# Editing a minibinder against a primase/polymerase protein

The target was the DNA primase/polymerase bifunctional N-terminal domain-containing protein from Micrococcales.

Target sequence: MGSRTCAGCGEPINLRRAGAVTCSARCRKRVSRRPAHPVEMTSRARWVRRADDKRPLTISGTAGSSTNSRTWATYEDAVASSAGVGLGFVLNGDGIGVIDLDHAIVDGVILPWAAEILAANPGTFAEVSQSGEGVHIWGLLAAGRGRKIRDGRNVEFYSTGRYVALGTPVAGTTAALLPLNLPAHKIGVSIT

Starting binder: QFEKIFERLLEEGYDPAMIQIAGLTAIFHLADEGRYKEALRIFRRVFPDIPPEYQELYERLASQ

Predicted structure:
């Protein structure tokens, strides 16, 4: 007949007591350690769902918007929704920002310039983008205009006016948002 | 400590990008502290085959 499997390791647990979802204390600990998002984000009602083409959606699957707060939801409601294929978060100038490292992972290798920026931002929330080619570094950032660095790196940072599709959290980085250490332009390049 | 995070991710079988992020963070912080031999040991574990993008870093760590 049907068999139950451990949520932590996938091994059969049919001989375990009713209601068990893991086979051991080790696997129970593994499941409870699965990445969650930082409380600075989960405590805010700025969540949306994401379509497969990256359009923002409400929790009911209608069009969402990074500028219409009526389309945003709590974390709990966004996680519970099955609309679209994932989550997004709205940047609205209240002190949360993102460093967006685009085209930072090539053929499975993090490019050196991206690794340096990541290493300069230890302890804050980082994730690999939905496409697997970029990195988002989330942290505290005062409201301001978005910026792009045009010096051979693909770096942007934003604090408002954006929705950001959530990717795959880097393990061990989901505990907090810390002040972002923004990369500086290289000498002799334009700032825009 | 960054080295402990790296070792845990290796042990738990995380995907290569996550391993690289943890390992390179450790490498850069060790190198900033002048601990080049420790950085090089981690480097060799992150990159058993050195990608072209990291040949320059390897040579800098190894020349110390």
């Amino acid at each position: 007949m049907g068999s139950r499997t451990c949520a932590g390791c996938g091994e059969p647990i049919n001989l375990r007591r009713a209601g068990a979802v893991t086979c051991s204390a080790r696997c129970r600990k593994r499941v409870s350690r699965r990445p969650a998002h930082p409380v600075e984000m989960t405590s805010r009602a700025r969540w949306v769902r994401r379509a497969d083409d990256k359009r923002p959606l409400t929790i009911s699957g209608t069009a969402g918007s990074s500028t219409n707060s009526r389309t945003w939801a709590t974390y709990e409601d966004a996680v519970a929704s099955s609309a679209g294929v994932g989550l997004g978060f709205v940047l609205n100038g209240d002190g949360i920002g993102v460093i967006d490292l685009d085209h930072a992972i090539v053929d499975g290798v993090i490019l050196p310039w991206a690794a340096e920026i990541l290493a300069a931002n230890p302890g804050t929330f980082a994730e690999v983008s939905q496409s697997g080619e970029g990195v988002h570094i989330w942290g505290l950032l005062a409201a301001g205009r978005g910026r792009k660095i045009r010096d051979g790196r693909n770096v942007e940072f934003y604090s408002t006016g954006r929705y950001v599709a959530l990717g795959t959290p880097v393990a061990g980085t989901t505990a907090a948002l810390l002040p972002l250490n923004l990369p500086a332009h290289k000498i002799g390049v334009s700032i825009t | 400590q960054f080295e402990k995070i790296f070792e845990r991710l290796l042990e738990e079988g995380y995907d290569p990008a996550m391993i690289q992020i943890a390992g390179l963070t450790a490498i850069f912080h060790l190198a900033d502290e002048g601990r080049y031999k420790e950085a090089l040991r981690i480097f060799r574990r992150v990159f058993p085959d050195i990608p072209p993008e990291y040949q320059e870093l390897y040579e800098r760590l190894a020349s110390q």

Every structure here came from a model, and every effect on binding was predicted from those structures rather than measured.

## 1. A17->D and L24->Y

We began in the binder's second helix, where A17 grazed target I105 and L24 rested against target A115. With A17->D and L24->Y, predicted affinity fell sharply from the baseline, our starting binder. The candidate could not be placed reliably, so we can only infer that a charge or a bulky ring suited this nonpolar surface poorly.

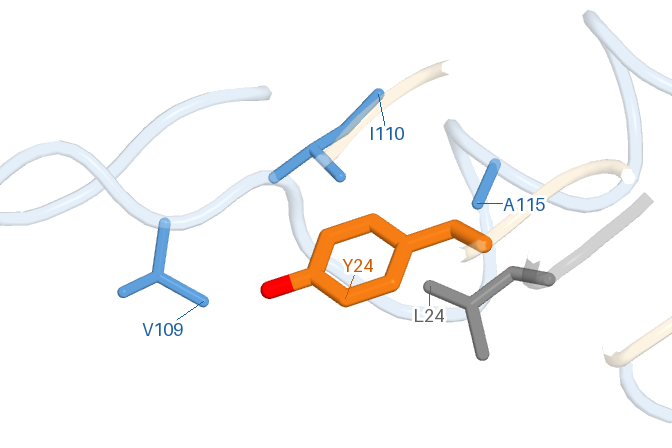
L24->Y near target V109, I110 and A115, with the old side chain gray, the new one orange and target residues blue. These views use one predicted model apiece and draw its polar contacts as dashes; some don't hold up in repeat predictions, and the text doesn't count them.

## 2. A17->Q and Y54->E

Next, A17->Q revisited the spot beside target I105, while Y54->E replaced a loop tyrosine that covered target V109, I110 and P112 and hydrogen-bonded to I110's backbone. The candidate underperformed badly in silico. Again no trustworthy pose emerged. Glutamate would be a poor substitute for a ring on that greasy patch, though glutamine may share the blame.

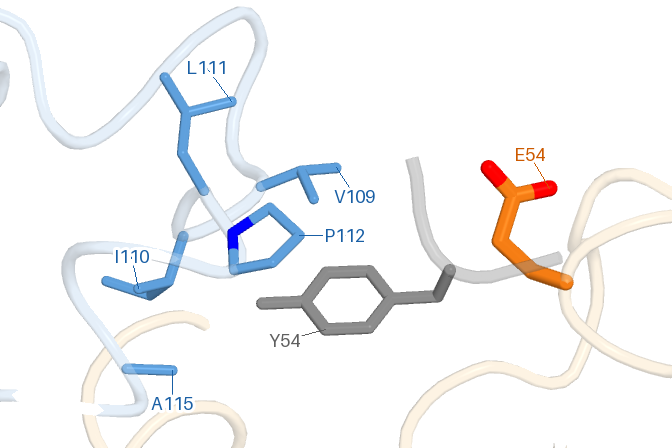
Y54->E, laid onto the earlier design's pose, near target V109, I110 and P112.

## 3. Q20->M and I21->W

Now consider two neighbors in the second helix. Q20 hydrogen-bonded to the backbone of target G108 and I110, and I21 nestled against target I110, L118 and V170. Predicted affinity was lower with Q20->M and I21->W.

Methionine touched target V109 and I110 without the hydrogen bonds, while tryptophan met L118 and A126 but left I110 and V170. The binder shifted, perhaps to accommodate the ring. We kept the baseline.

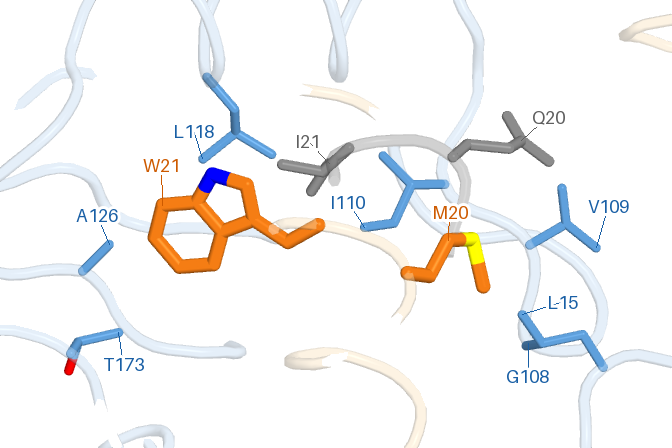
Q20->M and I21->W beside target G108, V109, I110, L118 and A126.

## 4. F2->Y and F28->Y

Here each edit added a hydroxyl. Binder F2 lay against target P122, and F28 spanned target A115, E116 and A119. The candidate with F2->Y and F28->Y outperformed the baseline in silico and took its place.

Both rings kept their partners as the pose shifted, and Y2 gained a hydrogen bond to the backbone of target G123. That bond plausibly helped, but we cannot divide the credit between the edits.

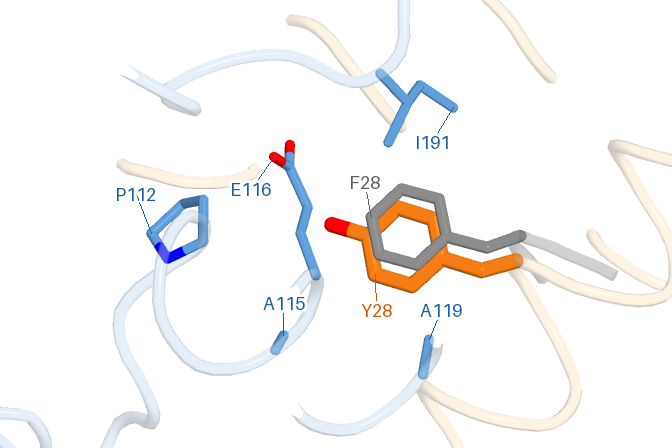
F28->Y alongside target A115, E116 and A119.

## 5. Y28->L and P51->L

What about leucine in place of a ring? Y28->L altered the residue spanning target A115, E116 and A119, and P51->L changed a loop proline touching target V109. The candidate was inferior by the score and was dropped.

L28 no longer reached target A115. L51 still met V109, but binder Y54 lost it. Reduced coverage of the target helix, or a looser binder loop, could be responsible.

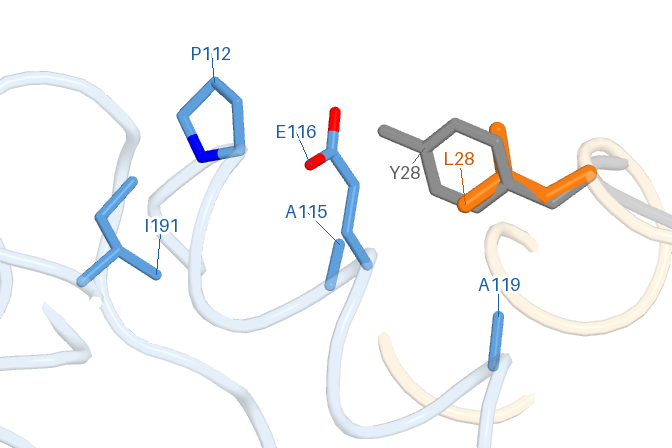
Y28->L facing target A115, E116 and A119.

## 6. R8->A and L57->G

R8->A removed a positive charge near the target's own R34, and L57->G removed a fourth-helix side chain with no consistent target partner. Predicted affinity fell, and the baseline stood.

G57 merely brushed target I191 and T192. Some packing appeared elsewhere, but binder Y2 lost its bond to target G123. Glycine may have weakened the helix enough to outweigh any relief from repulsion.

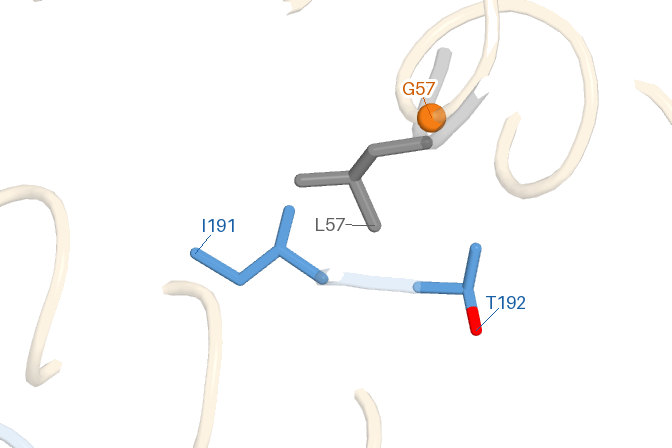
L57->G near target I191 and T192.

## 7. H29->N and F43->L

Binder H29 hydrogen-bonded to the backbone of target A119 and leaned on P122, whereas F43, in the third helix, had no lasting target contact. With H29->N and F43->L, predicted affinity rose, and this became the baseline.

Asparagine kept the bond and gave up P122, while L43 stayed off the interface. Elsewhere, binder I21, L24 and F47 picked up target V135, I110 and V109, respectively. Either edit may have let the binder settle more snugly.

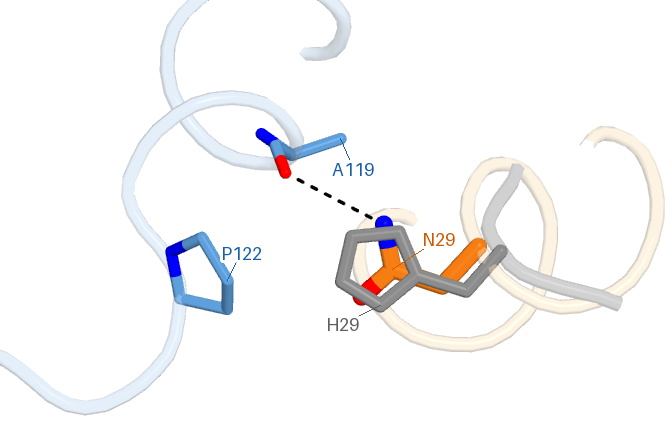
H29->N beside target A119 and P122.

## 8. E12->H and T25->W

E12->H changed a binder residue with no regular target partner, and T25->W enlarged one resting on target A119. The candidate underperformed in silico, so neither edit stayed.

H12 found no partner either. Tryptophan hydrogen-bonded to the backbone of target L118 and reached P122, G123, A126 and T173. But binder Y2 lost its G123 bond, I21 lost target V170, and Y28 lost target A115. The big ring seemingly gained contacts at its neighbors' expense.

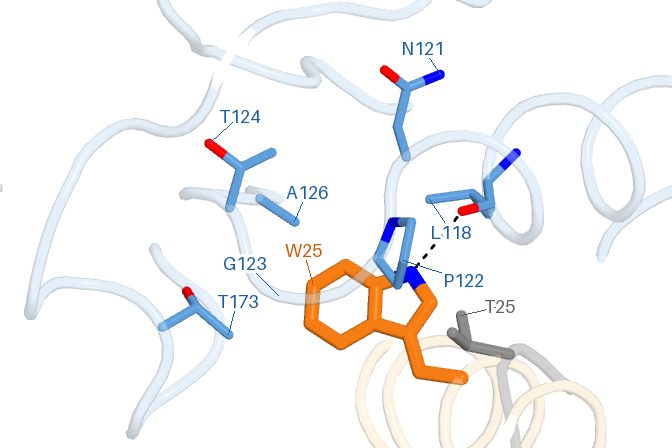
T25->W among target L118, P122, G123, A126 and T173.

## 9. L9->F and Y28->L

Binder L9 skimmed target V170 and A171. This candidate paired L9->F with Y28->L, again replacing the ring over target A115, E116 and A119. Predicted affinity was far lower, leaving the baseline unchanged.

F9 settled against target A171, but L28 missed E116. The pose moved, separating binder M18 from target T168 and breaking N29's bond to target A119. Both times, leucine at 28 covered less of the target helix, which probably contributed.

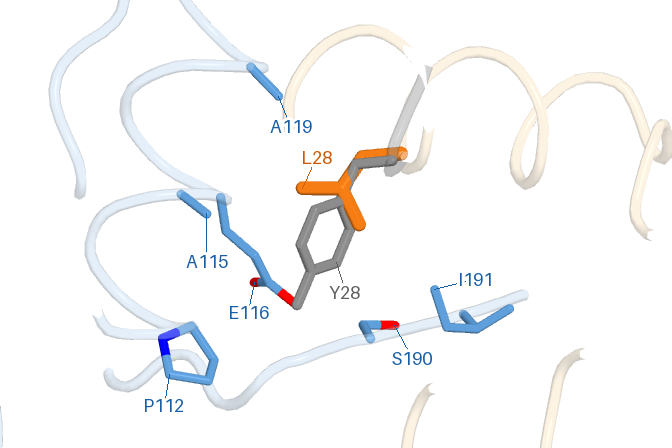
Y28->L opposite target A115, E116 and A119.

## 10. I21->V and Y28->F

These edits were chemically modest. I21->V shortened the side chain meeting target I110, L118, V135 and V170, and Y28->F took the hydroxyl from the ring over A115, E116 and A119. The candidate was far inferior by the score and was set aside.

F28 kept those partners, while V21 lost target I110 and V135. An underfilled hydrophobic pocket is a reasonable inference, although the hydroxyl may also matter.

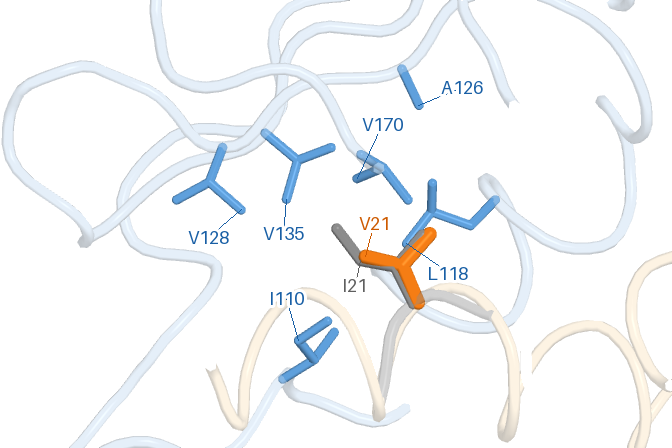
I21->V among target I110, L118, V135 and V170.

## 11. Y2->E and Y14->L

Binder Y2 touched target P122 and bonded to G123's backbone, while Y14, in a loop, lay against target A171. Predicted affinity fell with Y2->E and Y14->L, and we kept both tyrosines.

Glutamate preserved the contact and the bond, but leucine only grazed A171. The hydrogen bond was thus not enough to sustain the result, and aromatic surface may have counted at either position.

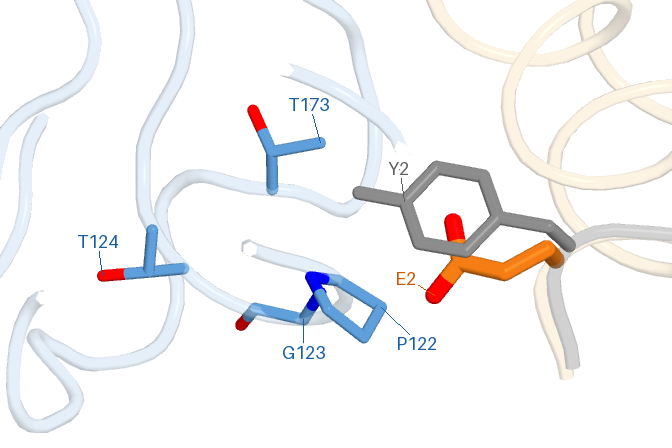
Y2->E next to target P122 and G123.

## 12. A17->F and M18->L

Binder A17 lightly touched target I105, I110 and V128, and M18 lay across target T168 and V170. With A17->F and M18->L, the candidate underperformed the baseline in silico and was discarded.

Phenylalanine pressed against all of alanine's partners plus V170, while leucine lost T168. The pose shifted, pulling binder I21 off target I110 and Y14 off target A171, and breaking Y2's bond. Position 17 may have little room to spare.

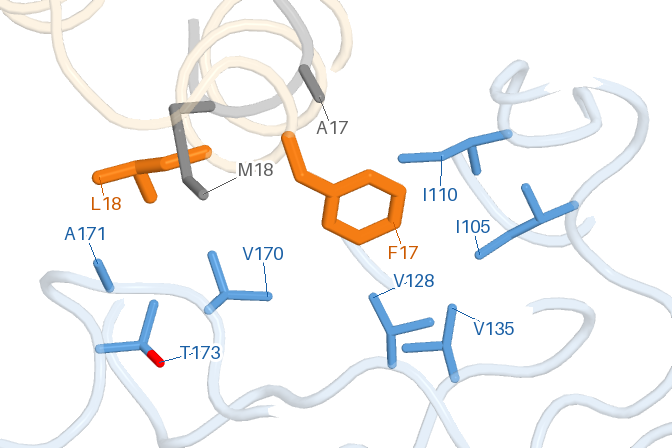
A17->F and M18->L near target I105, I110, V128 and V170.

## 13. D15->F and Y28->F

D15->F replaced a binder loop residue without a stable target contact, and Y28->F again edited the ring over target A115, E116 and A119. Predicted affinity fell steeply, so the baseline remained.

F15 reached target T5, and F28 lost E116. Those small changes hardly explain so large a drop. Losing aspartate might have unsettled the turn into the second helix, or Y28's hydroxyl might matter more than its contacts suggest.

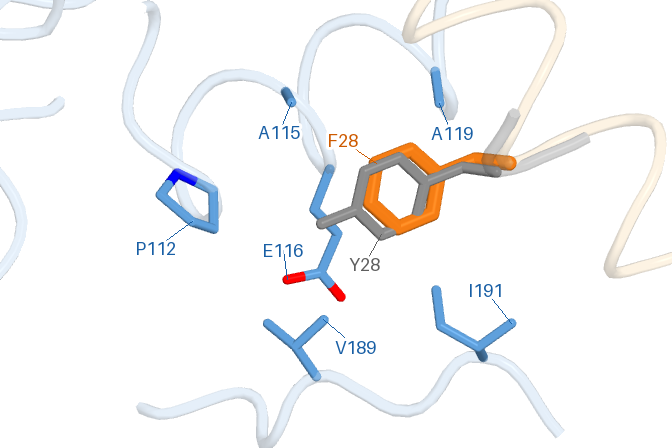
Y28->F beside target A115, E116 and A119.

## 14. I5->F and E12->Q

In the binder's first helix, I5 brushed target A171 and G172, and E12 had no persistent partner. The candidate carrying I5->F and E12->Q was much inferior by the score and went no further.

F5 sat more firmly on the same residues, and Q12 remained unengaged. Yet binder Y2 lost its bond to target G123, and I21 lost target V135. The added bulk perhaps disturbed the fit nearby.

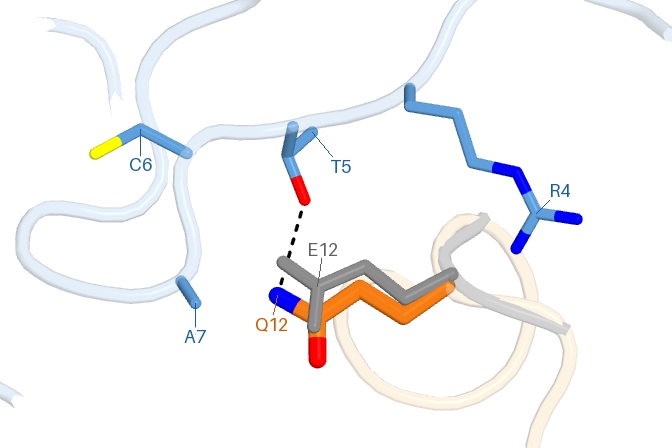
E12->Q, with the old binder laid onto the new pose, near target R4, T5, C6 and A7.

## 15. I21->M and E53->K

I21->M put a flexible chain into the pocket of target I110, L118, V135 and V170, while E53->K reversed a charge beside target P112. Predicted affinity was much lower, and neither edit was retained.

Methionine added target A126 and E127, and lysine added L111. However, binder T25 and N29 both let go of target A119. As with tryptophan and valine, isoleucine's shape may simply have fitted better, though the charge reversal clouds the comparison.

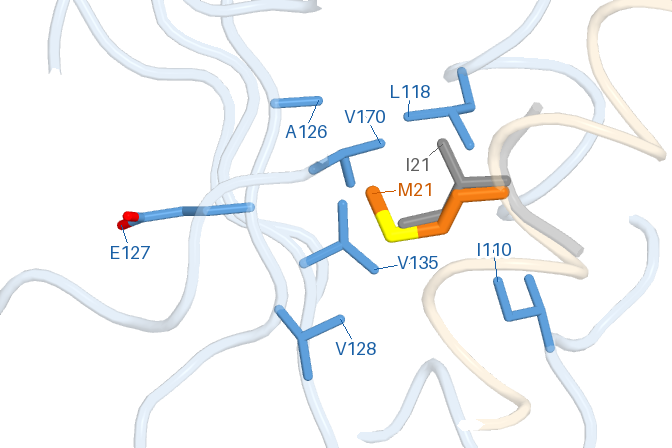
M21, from the I21->M edit, among target I110, L118, A126, E127, V135 and V170.

## 16. Q20->W and P51->M

We returned to binder Q20, bonded to the backbone of target G108 and I110, and P51, resting on target V109. With Q20->W and P51->M, the candidate underperformed severely in silico, and the baseline held.

Its placement was too uncertain to read contacts from. Tryptophan presumably could not reproduce glutamine's bonding, and methionine may have relaxed the loop.

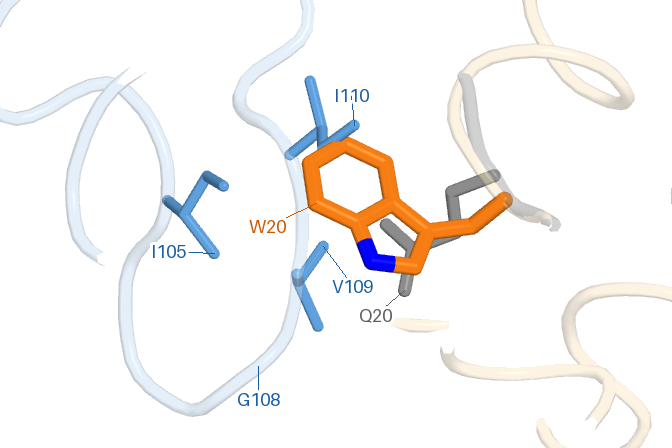
Q20->W, laid onto the earlier design's pose, near target G108, V109 and I110.

## 17. E12->S and N29->I

E12->S changed the unpartnered glutamate, and N29->I replaced the amide bonded to target A119's backbone. Predicted affinity fell a long way, so we kept the baseline.

S12 made no lasting contact. I29 touched target P122 but lost the hydrogen bond, and binder I21 slipped off target V135. Since histidine and asparagine had both made that bond, its loss is a likely contributor.

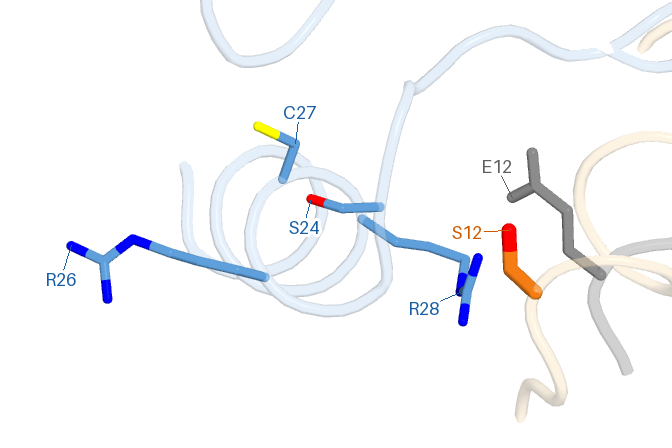
E12->S near target S24, R26, C27 and R28.

## 18. Q20->K and F47->L

Q20->K replaced the glutamine bonded to target G108 and I110, and F47->L trimmed a loop ring lying on target V109. The candidate was inferior by the score and was not adopted.

L47 held V109, but lysine only skimmed G108 and V109. The binder shifted: Y28 gained a bond to target P112's backbone, while Y2 lost target P122 and G123, and I21 lost target L118. Like methionine, lysine apparently could not replace the amide's anchoring.

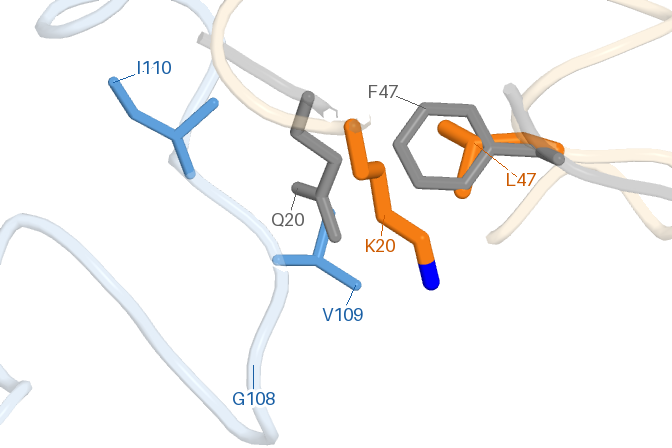
Q20->K and F47->L around target G108, V109 and I110.

## What this target wants

The best design was candidate 7, carrying F2->Y, F28->Y, H29->N and F43->L. Its predicted affinity was higher than the starting binder's, and its interface was modelled with confidence.

Final binder: QYEKIFERLLEEGYDPAMIQIAGLTAIYNLADEGRYKEALRILRRVFPDIPPEYQELYERLASQ

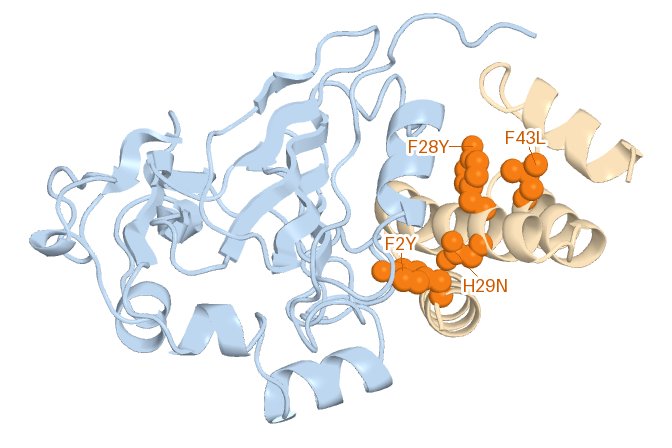
The final complex, with the target pale blue, the binder pale orange and side chains that differ from the start as orange spheres.

Every edit came paired with another, so these preferences are inferences. The predictions favor a second helix that combines close nonpolar packing with hydrogen bonds to the target's backbone. That means glutamine at binder position 20 for target G108 and I110, isoleucine at 21 for the pocket around L118 and V135, and tyrosine at 28 across A115, E116 and A119. Position 29 suits a compact hydrogen-bonding residue such as asparagine, with M18, L24 and T25 filling in along the helix.

Around that core, the predictions favor binder Y2 at target P122 and G123, Y14 at target A171, and F47, P51, E53 and Y54 along the target stretch from V109 to P112. They disfavor losing the backbone bonds, resizing I21, putting glycine at 57, or adding bulk at binder positions 5, 9, 17, 24 and 25. In these models, extra contacts from a larger side chain repeatedly came with losses elsewhere.